Side-chain replacements in a nanobody designed against the reductase component of 4-hydroxyphenylacetate 3-monooxygenase

A loop proline, offering its nonpolar ring as a packing surface, marked the site addressed on the reductase component of 4-hydroxyphenylacetate 3-monooxygenase. The binder was a nanobody of 118 residues. All structures and binding outcomes described here were predictions, with no experimental measurement behind them.

Target sequence: MQLDEQRLRFRDAMASLSPAVNVITTEAEAGAAVSPHRPSCSVTDTPPSVMVCINANSAMNPVFQGNGKLCINVLNHEQEEMARHFAGMTGMTMDDRFGLSGWQKGALGQPVLKGALASLEGEISQVQTIGSHLVYLVEIRNITLSQQGHGLIYFKRRFHPVMMEMDVVA

Starting nanobody sequence: QVQLVESGGGLVQPGGSLRLSCAASGFTFSKSNMIWVRQAPGKGPEWIAYISKKGKIIRDDSTKGRFTISRDNAKNTLYLQMTSLKPEDTALYYCARVDPFDDDIRYRGPGTQVTVSS

Computed backbone of the complex, before any changes:
Amino acid sequence: MQLDEQRLRFRDAMASLSPAVNVITTEAEAGAAVSPHRPSCSVTDTPPSVMVCINANSAMNPVFQGNGKLCINVLNHEQEEMARHFAGMTGMTMDDRFGLSGWQKGALGQPVLKGALASLEGEISQVQTIGSHLVYLVEIRNITLSQQGHGLIYFKRRFHPVMMEMDVVA
Amino acid sequence: QVQLVESGGGLVQPGGSLRLSCAASGFTFSKSNMIWVRQAPGKGPEWIAYISKKGKIIRDDSTKGRFTISRDNAKNTLYLQMTSLKPEDTALYYCARVDPFDDDIRYRGPGTQVTVSS
Repeated sequence: MQLDEQRLRFRDAMASLSPAVNVITTEAEAGAAVSPHRPSCSVTDTPPSVMVCINANSAMNPVFQGNGKLCINVLNHEQEEMARHFAGMTGMTMDDRFGLSGWQKGALGQPVLKGALASLEGEISQVQTIGSHLVYLVEIRNITLSQQGHGLIYFKRRFHPVMMEMDVVA
Repeated sequence: QVQLVESGGGLVQPGGSLRLSCAASGFTFSKSNMIWVRQAPGKGPEWIAYISKKGKIIRDDSTKGRFTISRDNAKNTLYLQMTSLKPEDTALYYCARVDPFDDDIRYRGPGTQVTVSS
């Protein structure tokens, strides 16, 4: 199998995953950044740690690295339009999104999205270069959970709500 | 209406120095985070040095401290002081405004060519 064919098949395989949608934020002395959805994974809970992958060519990398802190915001089903705005899928300017009253200051001072299913603030402990991407290891210091809202996933290049069954024997 | 115009590039011998300038207009420079990026032929863009609106500087390790970013908010100008230049530094150098919501370097200048050759 040629390497280019393997890369295409890999991308097709990854498109079959249905990850929960996130938005990753940072704000401190190096400035502010709001990254659209990034591949992420729980690593361990001893201590609580998450991996986040960002393209090495992203202009946001020096902001994340300079701040050394970030928040992973897990979106709910009602936040699809916001996810589209951060991904650049609408016509709305990005400055308008920071001007919205939908953000609050987290315990580590990071922008935390109001109404997210979960918000994970942490400190970047390691950054590794793997191929085209930087892998950030983030030690989580503060967690906010919401008891309200359904899920939001990204599957086959589209956003999909994941609704709890309301007719389940409650 | 955002405009960025780089200057100061040229042909220089290995070991030489250059100072690049980036004149900014059409936005509030003093409230903007700025970055220098280079692109060599056949390669992807590579960020070199970043300076926040508050003056925080982040350098890419690949230049090993040979390049220094600075800004003059009174003149709306960004600078890159390059020293100990090597042939591998040959590239198109451009400045850009870093947008907190945009991965892409959308607000950039046309760049200035730096060629390091014996």

Residues were numbered sequentially along each chain, not by an antibody scheme. In the starting model, binder Trp47 in the framework and Tyr50 and Ile58 in CDR2 surrounded that proline, target Pro62. Binder Tyr50, Ser52 and Lys56 lay against a second target loop at Ala30. In CDR3, Pro100 formed a main-chain hydrogen bond with target Val34, Phe101 rested on a largely nonpolar patch, and Asp103 formed a salt bridge with target Arg38. Each round modified the best design so far, termed the baseline, and was compared with it.

In round 1, Phe101Tyr and Arg106Ser in CDR3 were computed against the baseline, and the outcome was strongly negative for binding. Binder Phe101 had packed against target Val34, Phe86, Met94 and Arg97, whereas Arg106 had made no consistent contact. The pair added a hydroxyl to the ring and removed a positive charge. The variant could not be placed reliably, so neither replacement could be singled out, and both were discarded.

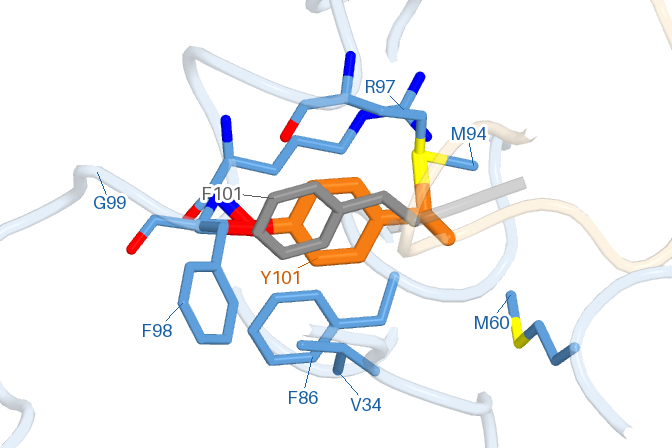
Phe101Tyr near target Val34, Phe86, Met94 and Arg97, with the old side chain gray, the new one orange and target residues blue. Throughout, dashed lines are the polar contacts of just the one model drawn; a bond that most other predictions lack is treated as absent in the text.

Round 2 examined Lys56Val in CDR2 together with Phe101Tyr, and predicted binding was essentially unaffected. Binder Val56 lay against target Glu29 and Ala30 as the lysine had, suggesting that this contact did not require a charge. Binder Tyr101 kept target Met94 and Arg97 but left Val34 and Phe86, and binder Asp103 lost its packing with target Met60. The baseline was retained.

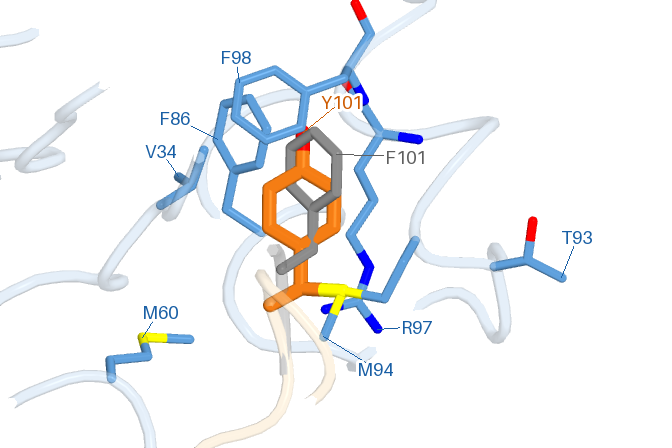
Phe101Tyr among target Val34, Phe86, Thr93, Met94 and Arg97.

In round 3, the CDR3 replacements Phe101Tyr and Ile105Phe strengthened predicted binding. Binder Ile105 had only grazed target Ala59, whereas the larger phenylalanine packed against it. Tyr101 retained target Val34 and Phe86 and exchanged Met94 and Arg97 for Met92, while binder Lys56 gained target Gly66. Better coverage of Ala59 was a plausible source of the gain, although Ile105Phe was not tested alone. Both replacements entered the baseline.

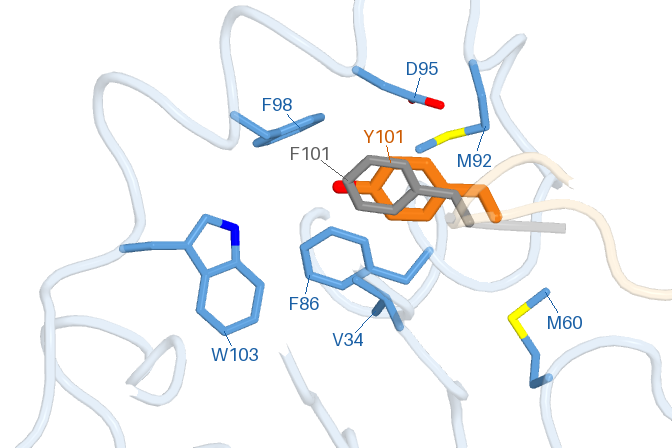
Phe101Tyr beside target Val34, Phe86, Met92 and Phe98.

The consequence of Lys56Val and Ile58Val in round 4 was stronger predicted binding. Both CDR2 side chains became shorter and lost contact with target Gly66, but Val56 still met target Glu29 and Ala30, and Val58 still met target Pro62. Binder Lys54 newly packed against target Glu29. The compact valines may have let CDR2 settle more favorably against the two target loops. Their contributions were not separated, and both were carried forward.

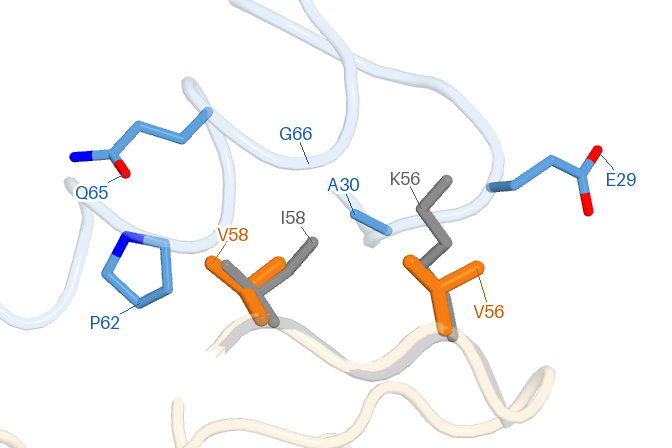
Lys56Val and Ile58Val with target Glu29, Ala30, Pro62 and Gly66.

A computational pass on Tyr50Thr and Ser52Ala in round 5 suggested that they hurt binding severely. In the baseline CDR2, Tyr50 hydrogen-bonded to the backbone of target Ala30 and packed against Ala30, Pro62 and Val63. Binder Ser52 touched target Ala30 and bonded to the backbone of Glu29. Threonine lacks the reach to span both target loops, and alanine has no hydroxyl, so either loss could have mattered. No dependable arrangement of the complex emerged, and the pair was dropped.

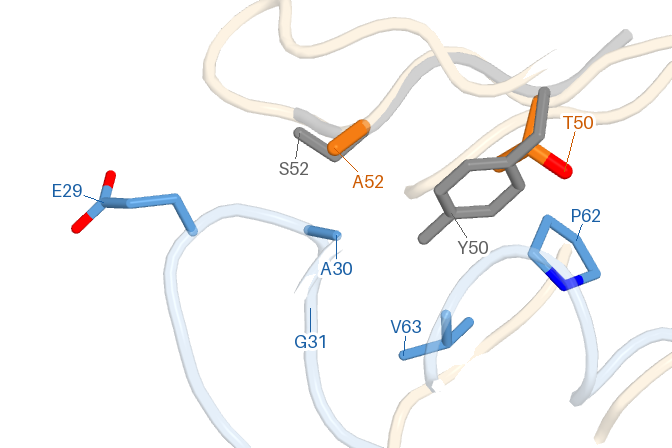
Tyr50Thr and Ser52Ala, superposed on the earlier design's pose, with target Glu29, Ala30, Pro62 and Val63.

For round 6, the model estimated that Ser32Ala in CDR1 did not appreciably change binding. Neither side chain made lasting contact with the target, which probably made the hydroxyl dispensable. Binder Tyr101 gained a hydrogen bond to the backbone of target Phe98 without evident benefit, and the baseline kept Ser32.

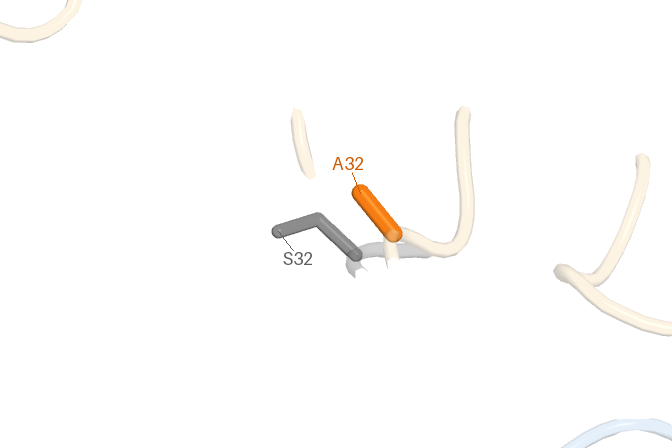
Ser32Ala in the binder, with no target residue near enough to be drawn.

In round 7, Val58Thr in CDR2 and Asp99Asn in CDR3 were computed to be negative for binding relative to the baseline. Binder Thr58 preserved the packing against target Pro62 and added a hydrogen bond to its backbone. Binder Asp99 had brushed target Met60, and Asn99 made no regular contact. The new bond may not have repaid the cost of stripping water from a hydroxyl, or the lost charge may have altered CDR3. The contacts did not settle the matter, and neither replacement was kept.

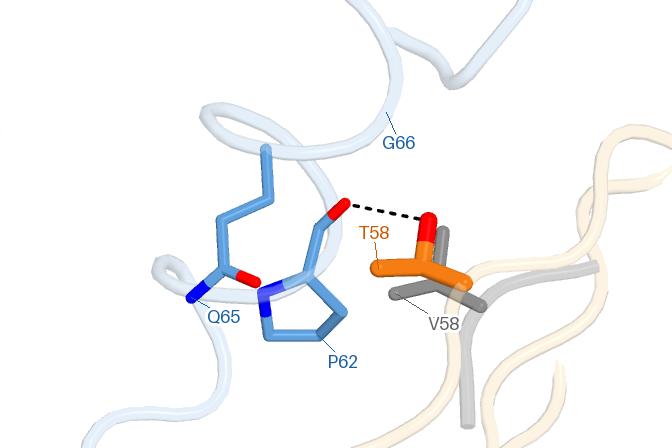
Val58Thr next to target Pro62, Gln65 and Gly66.

Tyr101Gln and Asp103Gln were examined in round 8, and modelled binding was about the same. Binder Tyr101 had packed against target Val34 and Phe86, while Gln101 lay along Phe86, Met94 and Arg97. Binder Asp103 had formed a salt bridge with target Arg38 and a hydrogen bond with Ser58. Gln103 lost both and only skimmed target Pro36, Ser58 and Ala59. Neither the ring nor the charge therefore appeared essential, although compensation between the two replacements remained possible. The baseline stood.

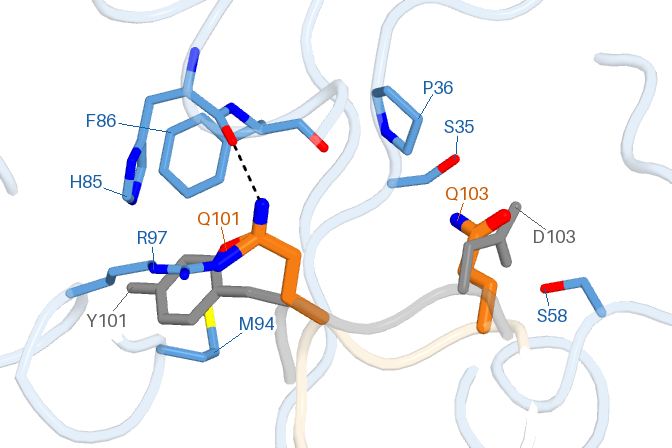
Tyr101Gln and Asp103Gln with target Pro36, Ser58, Phe86, Met94 and Arg97.

In round 9, the CDR2 replacement Ser52Met greatly weakened predicted binding. The small serine had fitted against target Ala30 while hydrogen-bonding to the Glu29 backbone. Methionine is much longer and has no hydroxyl, so it probably both crowded the loop and removed that bond. The variant had no trustworthy placement on the target and was set aside.

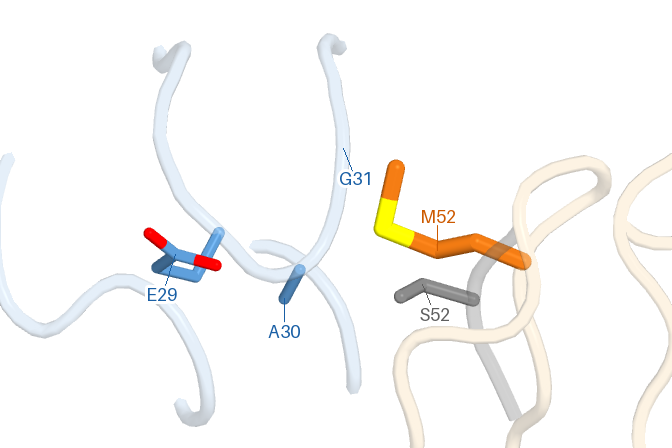
Ser52Met facing target Glu29, Ala30 and Gly31.

The consequence of Ser52Met with Arg106Tyr in round 10 was much weaker predicted binding. Binder Arg106 had no stable target contact to lose, whereas the serine hydroxyl facing target Glu29 was again removed, and the geometry of the complex was again uncertain. Since methionine alone had caused a large loss, the result said little about Tyr106 except that it provided no rescue. Neither was adopted.

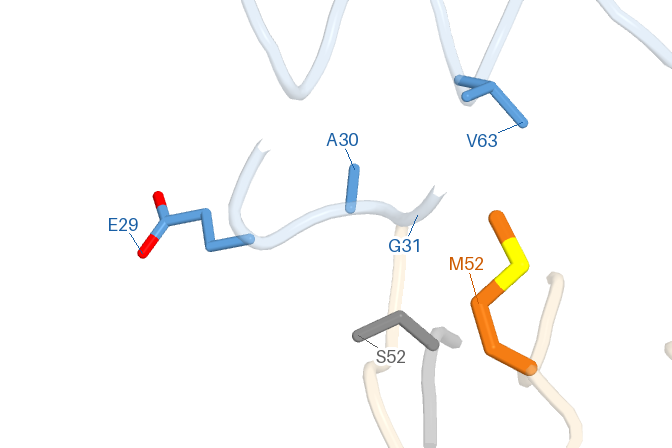
Ser52Met with target Glu29, Ala30, Gly31 and Val63.

In round 11, Ser52His and Tyr101Leu appeared to hurt computed binding badly. Binder His52 still touched target Ala30 but lacked the bond to the Glu29 backbone. Nearby, binder Lys54 lost its packing and salt bridge with target Glu29, Val56 left target Ala30, and Val58 gained target Gly66, as though the bulkier ring had displaced CDR2. In CDR3, Leu101 met target Thr93 and Arg97 in place of Val34 and Phe86. Either disturbance could have contributed, and the baseline was unchanged.

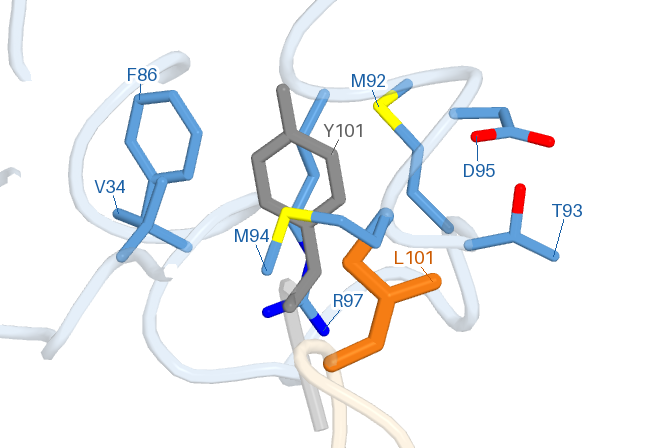
Tyr101Leu among target Val34, Phe86, Thr93 and Arg97.

The model estimated that Arg106Ser, made alone in round 12, boosted binding. Neither residue contacted the target consistently, but binder Asp103 gained a main-chain hydrogen bond with target Ala59. The effect was presumably indirect, with removal of the long, charged side chain allowing CDR3 to sit differently. Ser106 joined the baseline. Both replacements rejected in round 1 were now present, which suggested that their effect depended on the surrounding sequence.

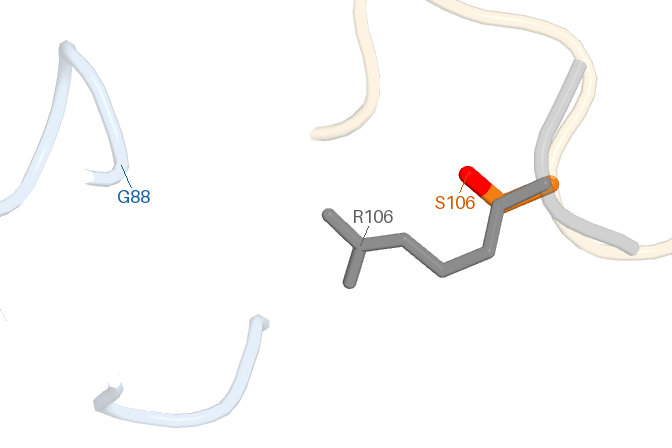
Arg106Ser with target Gly88.

In round 13, Ser52Thr and Asp103Pro were computed against this baseline and were strongly negative for binding. Binder Thr52 touched target Ala30 but, despite its hydroxyl, did not bond to the Glu29 backbone. As with histidine, binder Lys54 lost target Glu29, Val56 lost target Ala30 and Val58 gained target Gly66, so even an added methyl may have been too much. Binder Pro103 kept the main-chain bond with target Ala59 but gave up the interactions with Arg38 and Ser58. The two effects could not be separated, and both replacements were discarded.

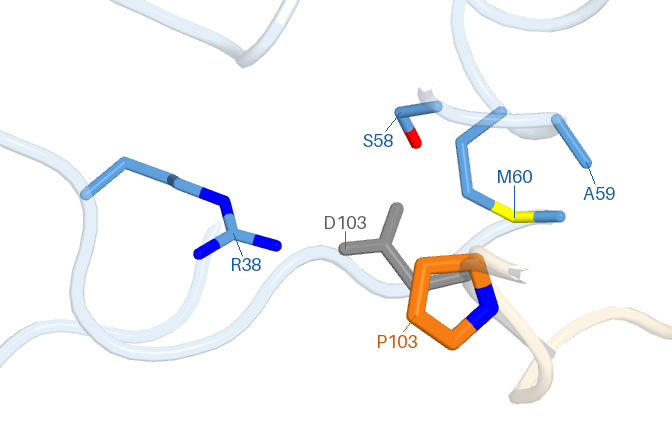
Asp103Pro beside target Arg38, Ser58, Ala59 and Met60.

Round 14 examined Ser52Val and Phe105Leu, and predicted binding was sharply diminished. Valine put a branched, nonpolar group where binder Ser52 had bonded to target Glu29, and leucine removed the ring that had covered target Ala59. The new contacts could not be modelled with confidence. The loss resembled earlier results at position 52 and left the effect of leucine unresolved. The baseline was kept.

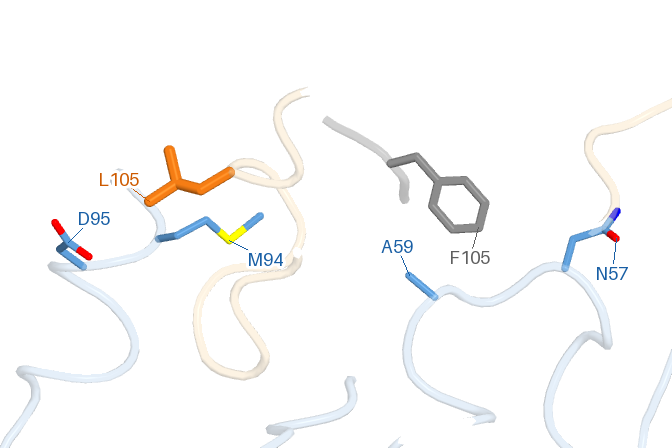
Phe105Leu, superposed on the earlier design's pose, with target Asn57, Ala59, Met94 and Asp95.

In round 15, the CDR1 replacement Asn33Thr greatly weakened predicted binding. Binder Asn33 had made only glancing contact with target Ala30 and Gly31, and the variant had no well-defined position on the target. Such slight contacts did not explain the size of the loss, although the asparagine may have supported the neighboring binder loops. Asn33 was retained.

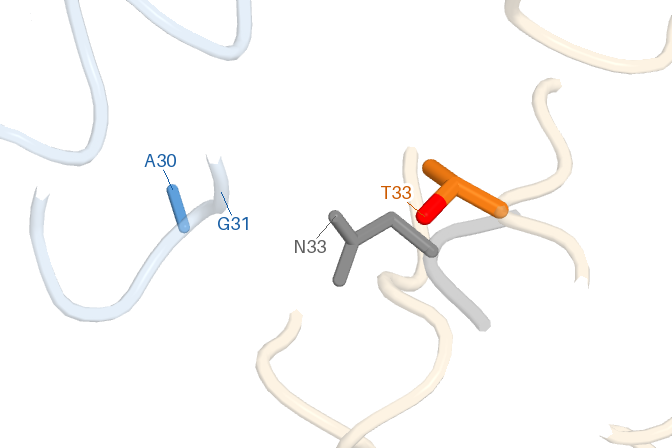
Asn33Thr near target Ala30 and Gly31.

The consequence of Asp103Asn in round 16 was that predicted binding was roughly preserved. The neutral amide lost the salt bridge with target Arg38 but kept the hydrogen bond with Ser58 and the main-chain bond with Ala59. In agreement with round 8, this implied that the charge pair added little, perhaps because water competed for both partners. Asp103 remained in the baseline.

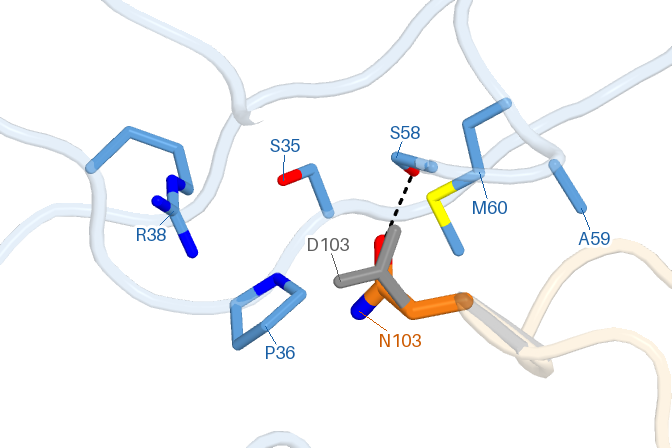
Asp103Asn with target Arg38, Ser58 and Ala59.

A pass on Pro100Phe in round 17 indicated severe harm to predicted binding. In CDR3, Pro100 had packed against target Ala32 and formed a main-chain hydrogen bond with Val34 on the same strand. Phe100 did neither and only grazed target Met60 and Met94. Binder Ser52 and Lys54 also lost their hold on target Glu29. Exchanging a compact, rigid residue for a large aromatic one apparently shifted the wider interface, and the replacement was rejected.

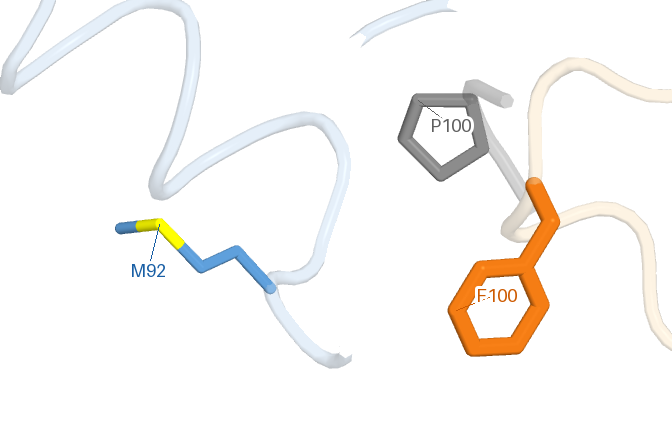
Pro100Phe with target Met92, the old binder superposed on the new pose.

The best design overall was that of round 12, which carried Lys56Val, Ile58Val, Phe101Tyr, Ile105Phe and Arg106Ser. It was predicted to bind far better than the starting nanobody, and its interface was modelled with confidence.

Final nanobody sequence: QVQLVESGGGLVQPGGSLRLSCAASGFTFSKSNMIWVRQAPGKGPEWIAYISKKGVIVRDDSTKGRFTISRDNAKNTLYLQMTSLKPEDTALYYCARVDPYDDDFSYRGPGTQVTVSS

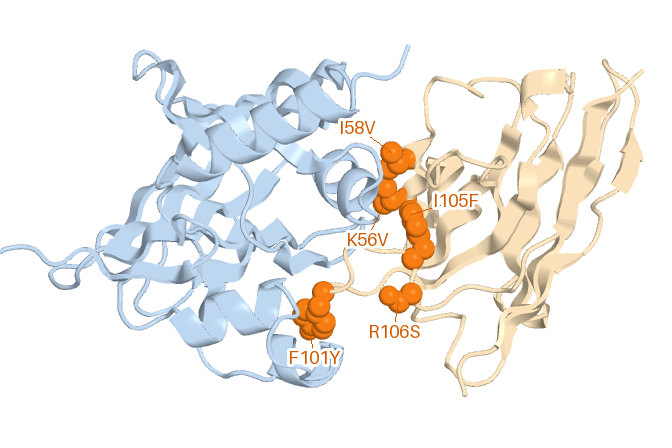
The whole final complex, with the target pale blue, the binder pale orange and the side chains that differ from the start as orange spheres.

Taken together, the predictions favored a CDR2 closely fitted to the target loops bearing Ala30 and Pro62. Binder Trp47 packed against target Asn61 and Pro62, Tyr50 spanned both loops, and Lys54 paired with target Glu29. Compact nonpolar valines were favored jointly at binder positions 56 and 58. Position 52 appeared to need both the small size and the hydroxyl of serine, since every variant altered there fared far worse, although only methionine was tested alone.

In CDR3, the predictions favored Pro100 against the target strand at Ala32 and Val34, phenylalanine at 105 over target Ala59, and serine in place of arginine at 106. Binder Tyr101 finally lay against target Val34, Met94, Arg97 and Phe98, with binder Asp102 also touching Met94. Positions 101 and 103 allowed some latitude, accepting glutamines together or, at 103, asparagine alone, so the salt bridge to target Arg38 seemed optional. The changes to avoid, on these predictions, were any tested departure from binder Ser52, a bulky aromatic at 100 and threonine at 33. Evidence from paired replacements alone also argued against shortening Tyr50 and against combining a polar residue at 58 with loss of the charge at 99.